# Side-chain swaps in a minibinder against ribosomal protein bS20

The target is the small ribosomal subunit protein bS20 from Pseudomonadota: MGCKEIDNVANHVSALKRARQDQKKRIQNRAQKSAMRTAVKQVLVAVEAGDKQAASDALKQATSLLDRAGRKNQMHPRQASRRVSRLNAHVKAIG

The starting design is an 84-residue minibinder: SQAARIHRGLRGLPPEEVIEGAETIRAVVERSERDIPEGKEARRTMLQAFLGYGQEKVAEEDTPAARRVVAMSREIMAMVDAIQ

Here is the predicted structure of the unmutated complex.
Amino acid sequence: MGCKEIDNVANHVSALKRARQDQKKRIQNRAQKSAMRTAVKQVLVAVEAGDKQAASDALKQATSLLDRAGRKNQMHPRQASRRVSRLNAHVKAIG
Amino acid sequence: SQAARIHRGLRGLPPEEVIEGAETIRAVVERSERDIPEGKEARRTMLQAFLGYGQEKVAEEDTPAARRVVAMSREIMAMVDAIQ
Repeated sequence: MGCKEIDNVANHVSALKRARQDQKKRIQNRAQKSAMRTAVKQVLVAVEAGDKQAASDALKQATSLLDRAGRKNQMHPRQASRRVSRLNAHVKAIG
Repeated sequence: SQAARIHRGLRGLPPEEVIEGAETIRAVVERSERDIPEGKEARRTMLQAFLGYGQEKVAEEDTPAARRVVAMSREIMAMVDAIQ
């Protein structure tokens, strides 16, 4: 009975840490998705208005918005590998 | 370039979500009968960024969604070029 409870506590702590990390990534991904939708819509609205200055300005603003969001969410396409390695180091230390 | 900066901003998104952006652009372009050169350039710049993103994702992991981003970007760019 006691050994089973100790194993459950250790697994529970590891699961909670993983869940918190996953939630942070989900929040960041939602923000980047929202930025992409906003950027696309802003450019299209300005283009439909037919004003060349508005179209140019909207594209510059969309570029900046997406660039900031991408930098906050991930730095490189290969960051998924580094995230797995970081998680692996923490989880594997138990096993 | 602005296309490269937009591409960089898209890198964290899965291809399925970039497809939603491409669908929005397609819907606008499909109903467009005319456009000024600056408007066509802005649409092309967005689509060039989507194309670069899609090609990069196919190179990293060839999936149907990544291939669709590439195909849609090319198709919509041709539609923009056909607008008077």

The site is largely helical. The target's Met36, Val40, Val43, Leu44, Val47, Leu59 and Leu66 offer a hydrophobic surface, accompanied by the charges of Lys33, Arg37, Glu48 and Asp67. The binder meets it with three helices and their connecting loops. All structures and binding outcomes here are computational predictions, and none comes from an assay.

Each trial modifies the best design so far and is compared with it. Swaps are always in the binder.

## 1. Glu17 to Asp, Asp35 to Ile

With these two swaps, the modelled complex seems more tightly bound. Asp17 keeps the salt bridge to target Lys33, while Ile35 rests against target Val47, which the aspartate only grazes. Replacing a charge beside a valine with a hydrocarbon is a plausible source of the gain, though neither swap is tested alone. Both are carried forward.

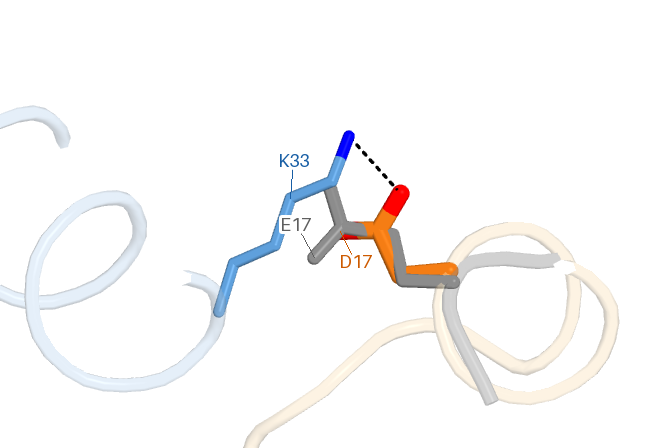
Glu17 to Asp beside target Lys33, with the old side chain gray, the new one orange and the target blue. These views use one predicted model apiece and draw its polar contacts as dashes; some don't hold up in repeat predictions, and the text doesn't count them.

## 2. Ile6 to Leu, Met46 to Ile

Carrying this pair, the complex is predicted to be more stable. Leu6 retains contact with target Thr63 and Leu66, whereas Ile46 keeps target Val40 but gives up Ala39 and Val43. Neighbours may compensate: binder Leu10 now reaches target Leu66, and binder Phe50 reaches target Val40. Both swaps are kept.

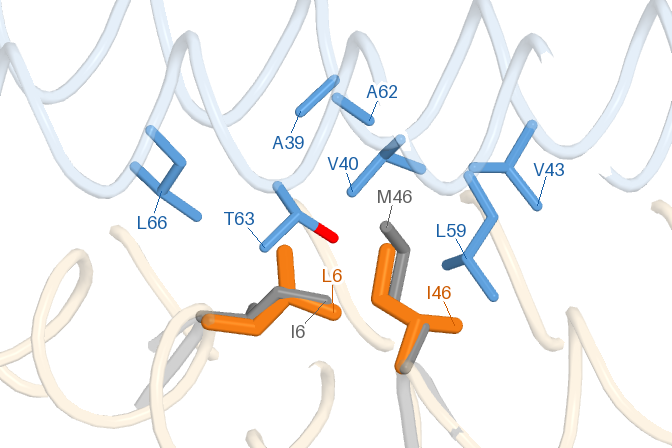
Ile6 to Leu and Met46 to Ile, with target Ala39, Val40, Val43, Thr63 and Leu66.

## 3. Arg5 to Ser, Leu13 to Arg, Asp17 to Glu, Arg43 to Lys

The computed effect is strongly unfavorable for binding, and no reliable pose emerges. Serine cannot reproduce the salt bridge from binder Arg5 to target Asp67, and Arg13 would bring positive charge near target Lys33. Either could contribute, but the four swaps cannot be separated.

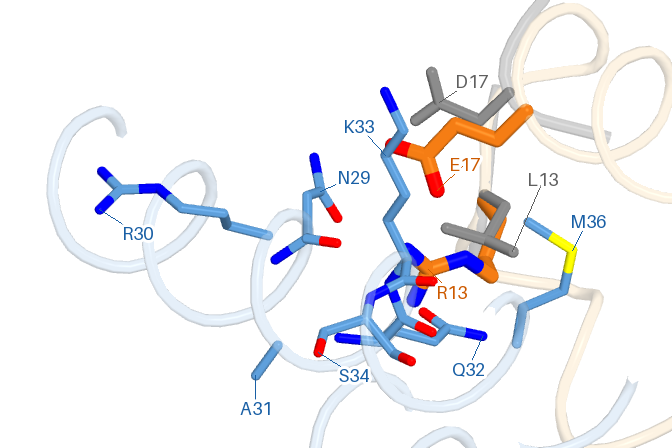
Leu13 to Arg and Asp17 to Glu, laid onto the earlier pose beside target Gln32, Lys33 and Met36.

## 4. Gly9 to Leu, Ile46 to Val

Together, these swaps hurt predicted binding severely, leaving the binder's placement uncertain. In the best design so far, the backbone of Gly9 hydrogen-bonds to target Gln32, an approach that may leave no room for leucine. Shortening binder Ile46 could also weaken its contact with target Val40.

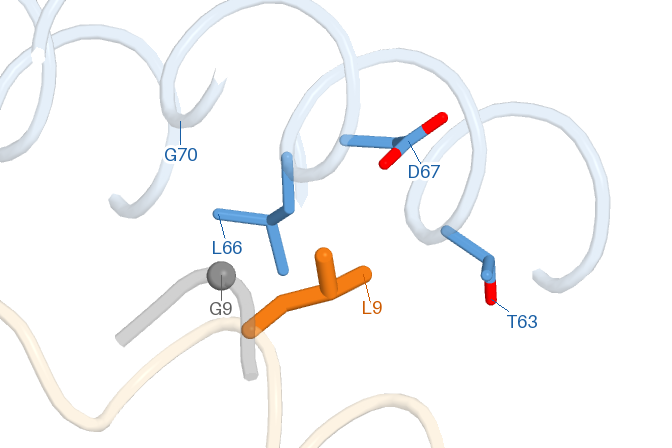
Gly9 to Leu, with target Thr63, Leu66, Asp67 and Gly70.

## 5. Gly9 to Trp

With tryptophan here, the binder is expected to bind far less readily, and it cannot be placed with confidence. This time the loss belongs to position 9 alone. The bulky indole probably prevents the close approach that lets the backbone bond to target Gln32.

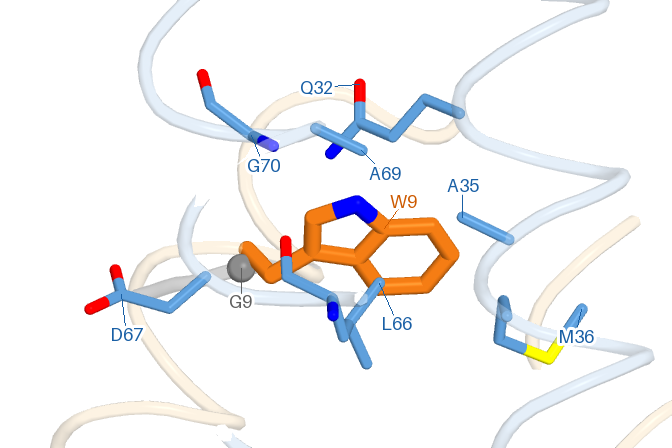
Gly9 to Trp, laid onto the earlier pose among target Gln32, Met36, Leu66 and Gly70.

## 6. Leu6 to Ala, Glu38 to Asp

This variant is predicted to lose affinity. Ala6 still touches target Thr63 but falls short of Leu66. Asp38 stays against target Lys52, yet the nearby binder loop loses contact with target Val47, Asp51 and Lys52. Thinner packing in either region could explain the decline.

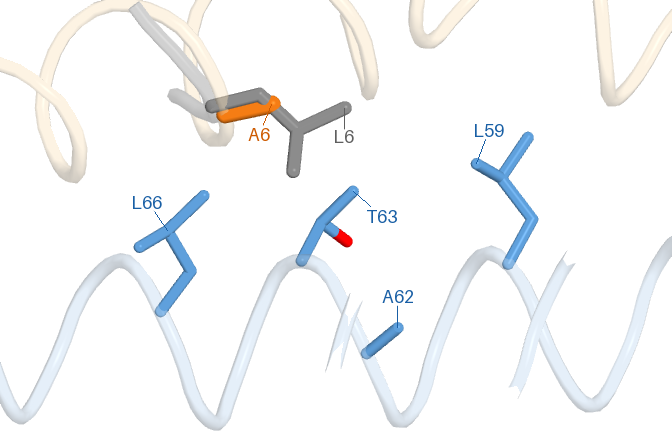
Leu6 to Ala, with target Leu59, Ala62, Thr63 and Leu66.

## 7. Leu6 to Ile, Thr24 to Glu, Ile35 to Met, Thr45 to Val

With these four swaps, the modelled complex seems more loosely bound. Ile6, Met35 and Val45 keep their predecessors' partners. Glu24, however, only skims target Val40, and binder Glu20 loses its salt bridge to target Arg37. A carboxylate may suit this hydrophobic patch poorly, although its effect is not isolated.

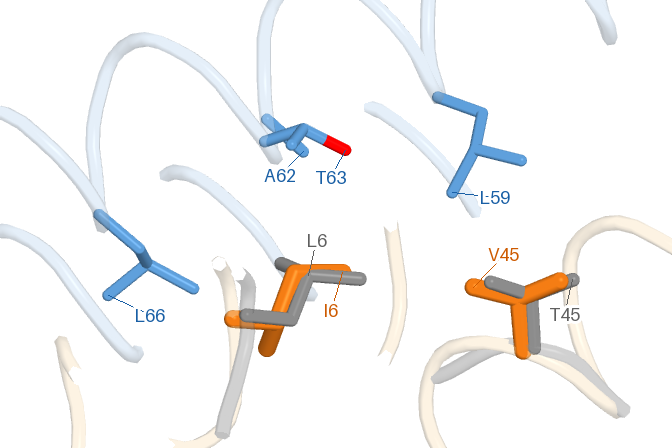
Leu6 to Ile and Thr45 to Val, near target Leu59, Thr63 and Leu66.

## 8. Arg5 to Gln, Leu13 to His

Carrying these swaps, the complex is computed to be far less stable. The pose shifts, and His13 leaves target Gln32 and Lys33 to hydrogen-bond with the backbone of target Leu66 and Gly70. This apparently cannot offset losing the salt bridges from binder positions 5 and 8 to target Asp67, along with the backbone bond of binder Gly9.

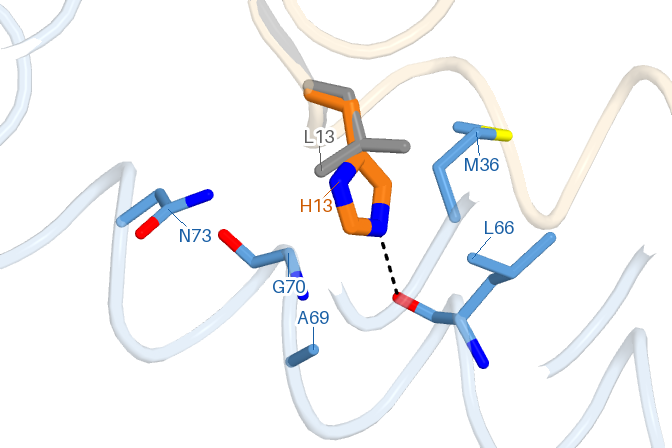
Leu13 to His near target Met36, Leu66 and Gly70, with the old binder laid onto the new pose.

## 9. Leu13 to Ile, Arg43 to Phe

The predicted effect is roughly neutral for binding. Ile13 holds target Gln32 and Met36 but releases Lys33. Phe43 trades a salt bridge with target Glu48 for broader packing across target Val43, Leu44 and Val47, and binder Arg31 takes over the bridge. Gains and losses may cancel, and neither swap is kept.

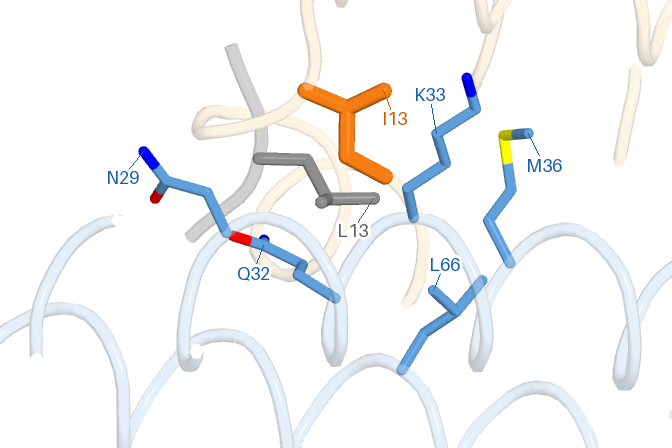
Leu13 to Ile, with target Gln32, Lys33 and Met36.

## 10. Leu13 to Gln

With this single swap, the binder is expected to bind much less readily, and no dependable pose is found. Binder Leu13 normally nestles against target Gln32, Lys33 and Met36. Glutamine is similar in size but polar, suggesting that the position needs hydrophobic character.

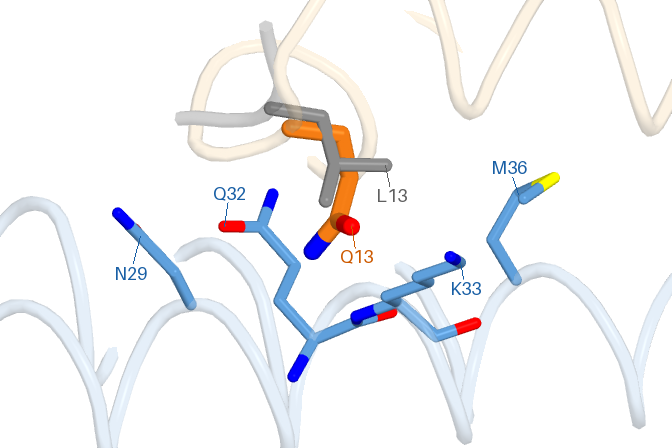
Leu13 to Gln, laid onto the earlier pose beside target Asn29, Gln32, Lys33 and Met36.

## 11. Ser32 to Arg, Ile36 to Pro

The variant is predicted to lose a great deal of affinity. Arg32 finds no lasting partner. Where Ile36 spans the target's Gly50, Asp51 and Lys52, proline reaches only Gly50, and binder Ile35 comes away from target Val47. The constrained proline backbone may reshape the loop, though the arginine could share responsibility.

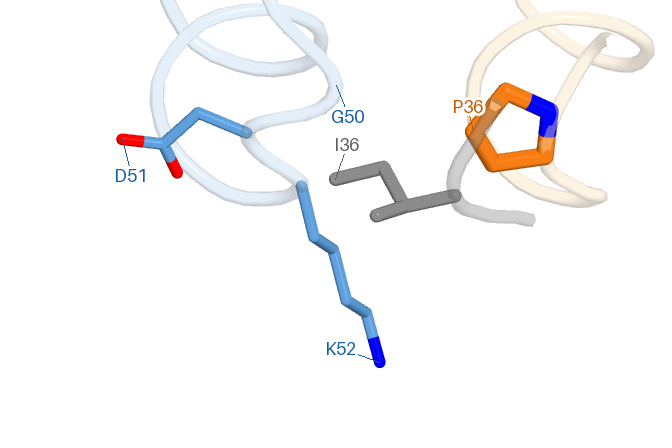
Ile36 to Pro, with target Gly50, Asp51 and Lys52.

## 12. Leu6 to Ile, Gly39 to Ser

With this pair, the modelled complex seems far more loosely bound. Ile6 keeps the same partners. Ser39 settles against target Val47 as binder Ile35 loses it, and binder Ile36 loses target Asp51. These modest changes do not explain so large a drop.

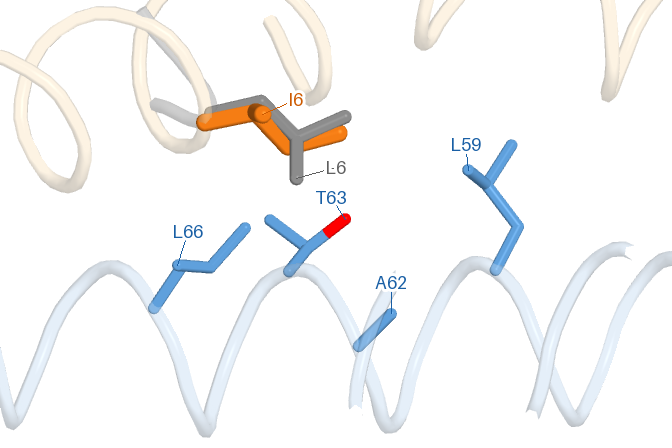
Leu6 to Ile, with target Leu59, Ala62, Thr63 and Leu66.

## 13. Gly21 to Ala

Carrying this swap, the complex is predicted to be much less stable. The added methyl group touches target Met36, but binder Thr24, Ile46 and Phe50 all lose target Val40. Even this small side chain seems to act as a wedge between closely fitted surfaces.

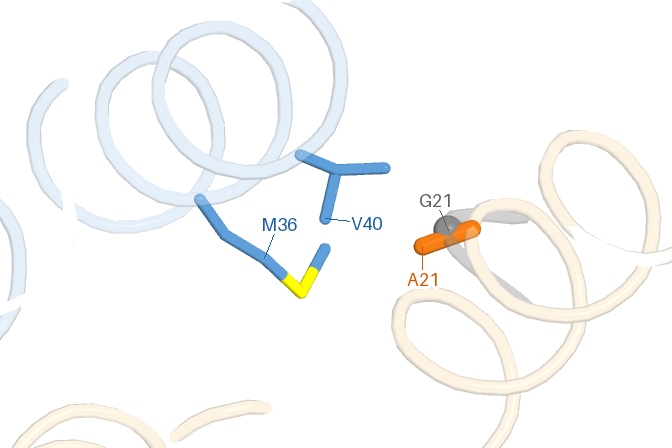
Gly21 to Ala, beside target Met36 and Val40.

## 14. Arg43 to Leu

The computed effect is favorable for binding. Leu43 stays against target Val47, and the salt bridge to target Glu48 passes to binder Arg31. Some packing on target Met36 and Val40 is lost. A compact aliphatic group may suit the valine better than arginine does; the larger phenylalanine gives no net gain in the paired swaps of trial 9. Leu43 is carried forward.

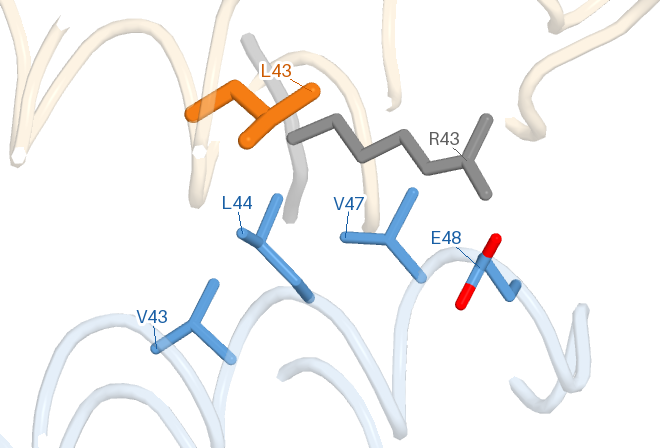
Arg43 to Leu, with target Val43, Leu44, Val47 and Glu48.

## 15. Leu6 to Ile, Ile36 to Pro, Gly39 to Ser, Thr63 to Ser

These swaps neither help nor hurt predicted binding appreciably, and none is kept. Ile6 retains its partners, Pro36 merely brushes target Gly50, Ser39 replaces binder Ile35 on target Val47, and binder Ser63 has no consistent target contact. Three of these swaps accompany large losses in trials 11 and 12. The presence of binder Leu43, or regained packing on target Met36 and Val40, may cushion them.

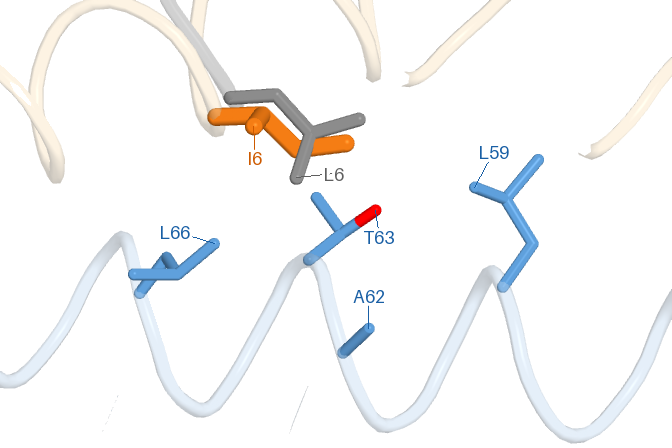
Leu6 to Ile, near target Leu59, Thr63 and Leu66.

## 16. Gly9 to Tyr, Arg31 to Lys

So altered, the binder is expected to bind far less readily. Tyr9 hydrogen-bonds to the backbone of target Gln32 and touches target Ala35, Leu66 and Ala69, while Lys31 drops the salt bridge to target Glu48. Despite the new contacts, the result fits a need for minimal bulk at position 9, though the lost bridge may also matter.

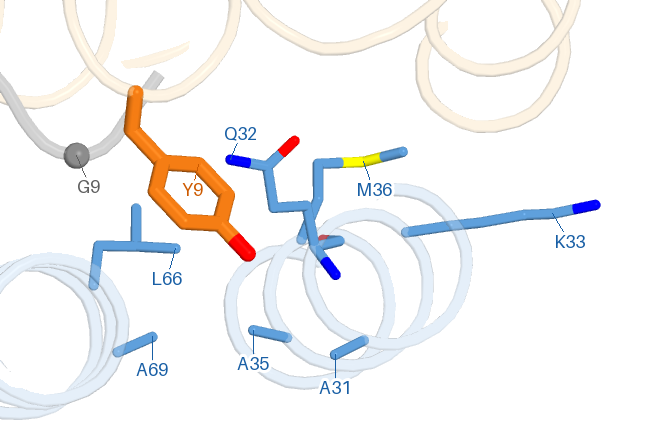
Gly9 to Tyr, among target Gln32, Ala35, Leu66 and Ala69.

## 17. Leu6 to Ile, Ile35 to Met, Gly39 to Ser, Ile46 to Met

This variant is predicted to gain affinity. Met46 spreads over target Ala39, Val40 and Val43, where isoleucine reaches only Val43, and Ile6 keeps its partners. Met35 and Ser39 both touch target Val47, whereas Ile35 loses that contact whenever Ser39 is present. Flexible methionine may share the space more easily, but the credit belongs to the set, and all four swaps are kept.

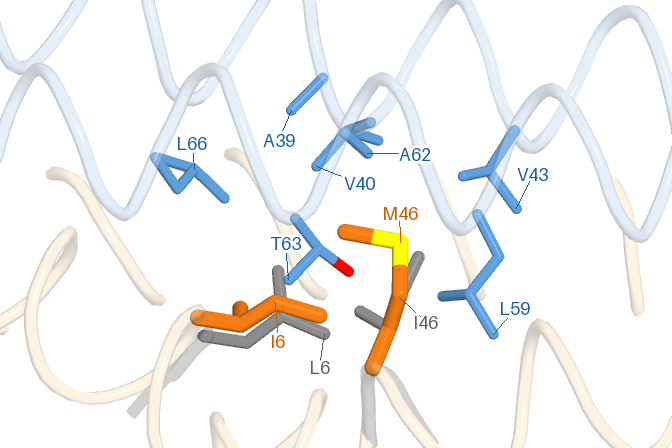
Leu6 to Ile and Ile46 to Met, with target Ala39, Val40, Val43, Thr63 and Leu66.

## 18. Gly9 to Ile, Leu13 to Asp

With these swaps, the modelled complex seems much more loosely bound. Ile9 lies against target Leu66 and Asp67 without the backbone bond to Gln32, and Asp13 hardly reaches target Met36. Binder Arg8 also loses its salt bridge to target Asp67. Added bulk and a charge in place of leucine probably both disturb this region.

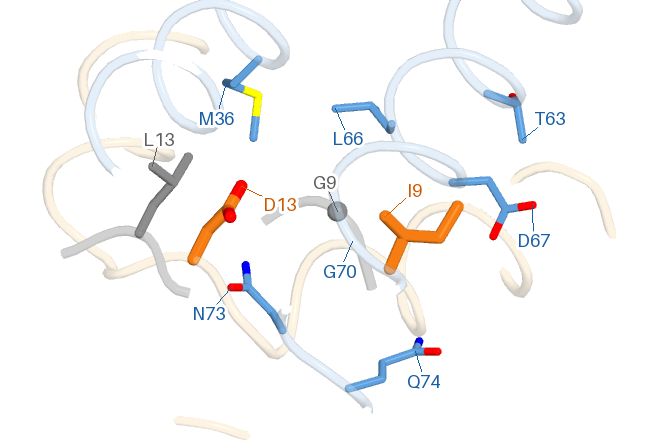
Gly9 to Ile and Leu13 to Asp, with target Met36, Leu66 and Asp67.

## The best design and what the target favors

The best design overall comes from trial 17: SQAARIHRGLRGLPPEDVIEGAETIRAVVERSERMIPESKEALRTMLQAFLGYGQEKVAEEDTPAARRVVAMSREIMAMVDAIQ

Its predicted binding is far better than that of the start, from which it differs by Asp17, Met35, Ser39 and Leu43. Positions 6 and 46 return to their starting residues.

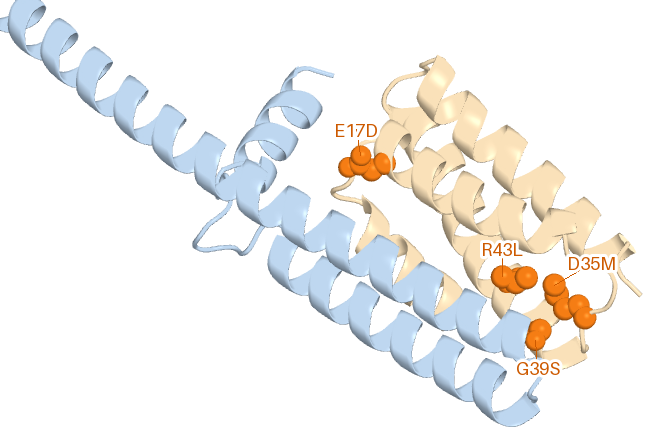
The final complex, with the target pale blue, the binder pale orange and side chains that differ from the start as orange spheres.

The predictions favor a binder that covers the target's hydrophobic surface with aliphatic side chains and methionine. Binder Ile6 or Leu6 meets target Leu66, Leu13 meets target Met36, Met46 meets target Val40 and Val43, and Met35 and Leu43 meet target Val47, with Ile36 along target Gly50 to Lys52. They also favor complementary charges: binder Arg5 and Arg8 for target Asp67, binder Arg31 for target Glu48, and acidic binder residues 17 and 20 for target Lys33 and Arg37.

Glycine is favored at binder positions 9 and 21, where the surfaces appear to fit closely. The clearest things to avoid are added bulk at either glycine and a polar or charged residue at position 13. Swaps at binder positions 6, 35, 36, 39 and 46 fare differently in different combinations, so they are best judged together with their neighbours.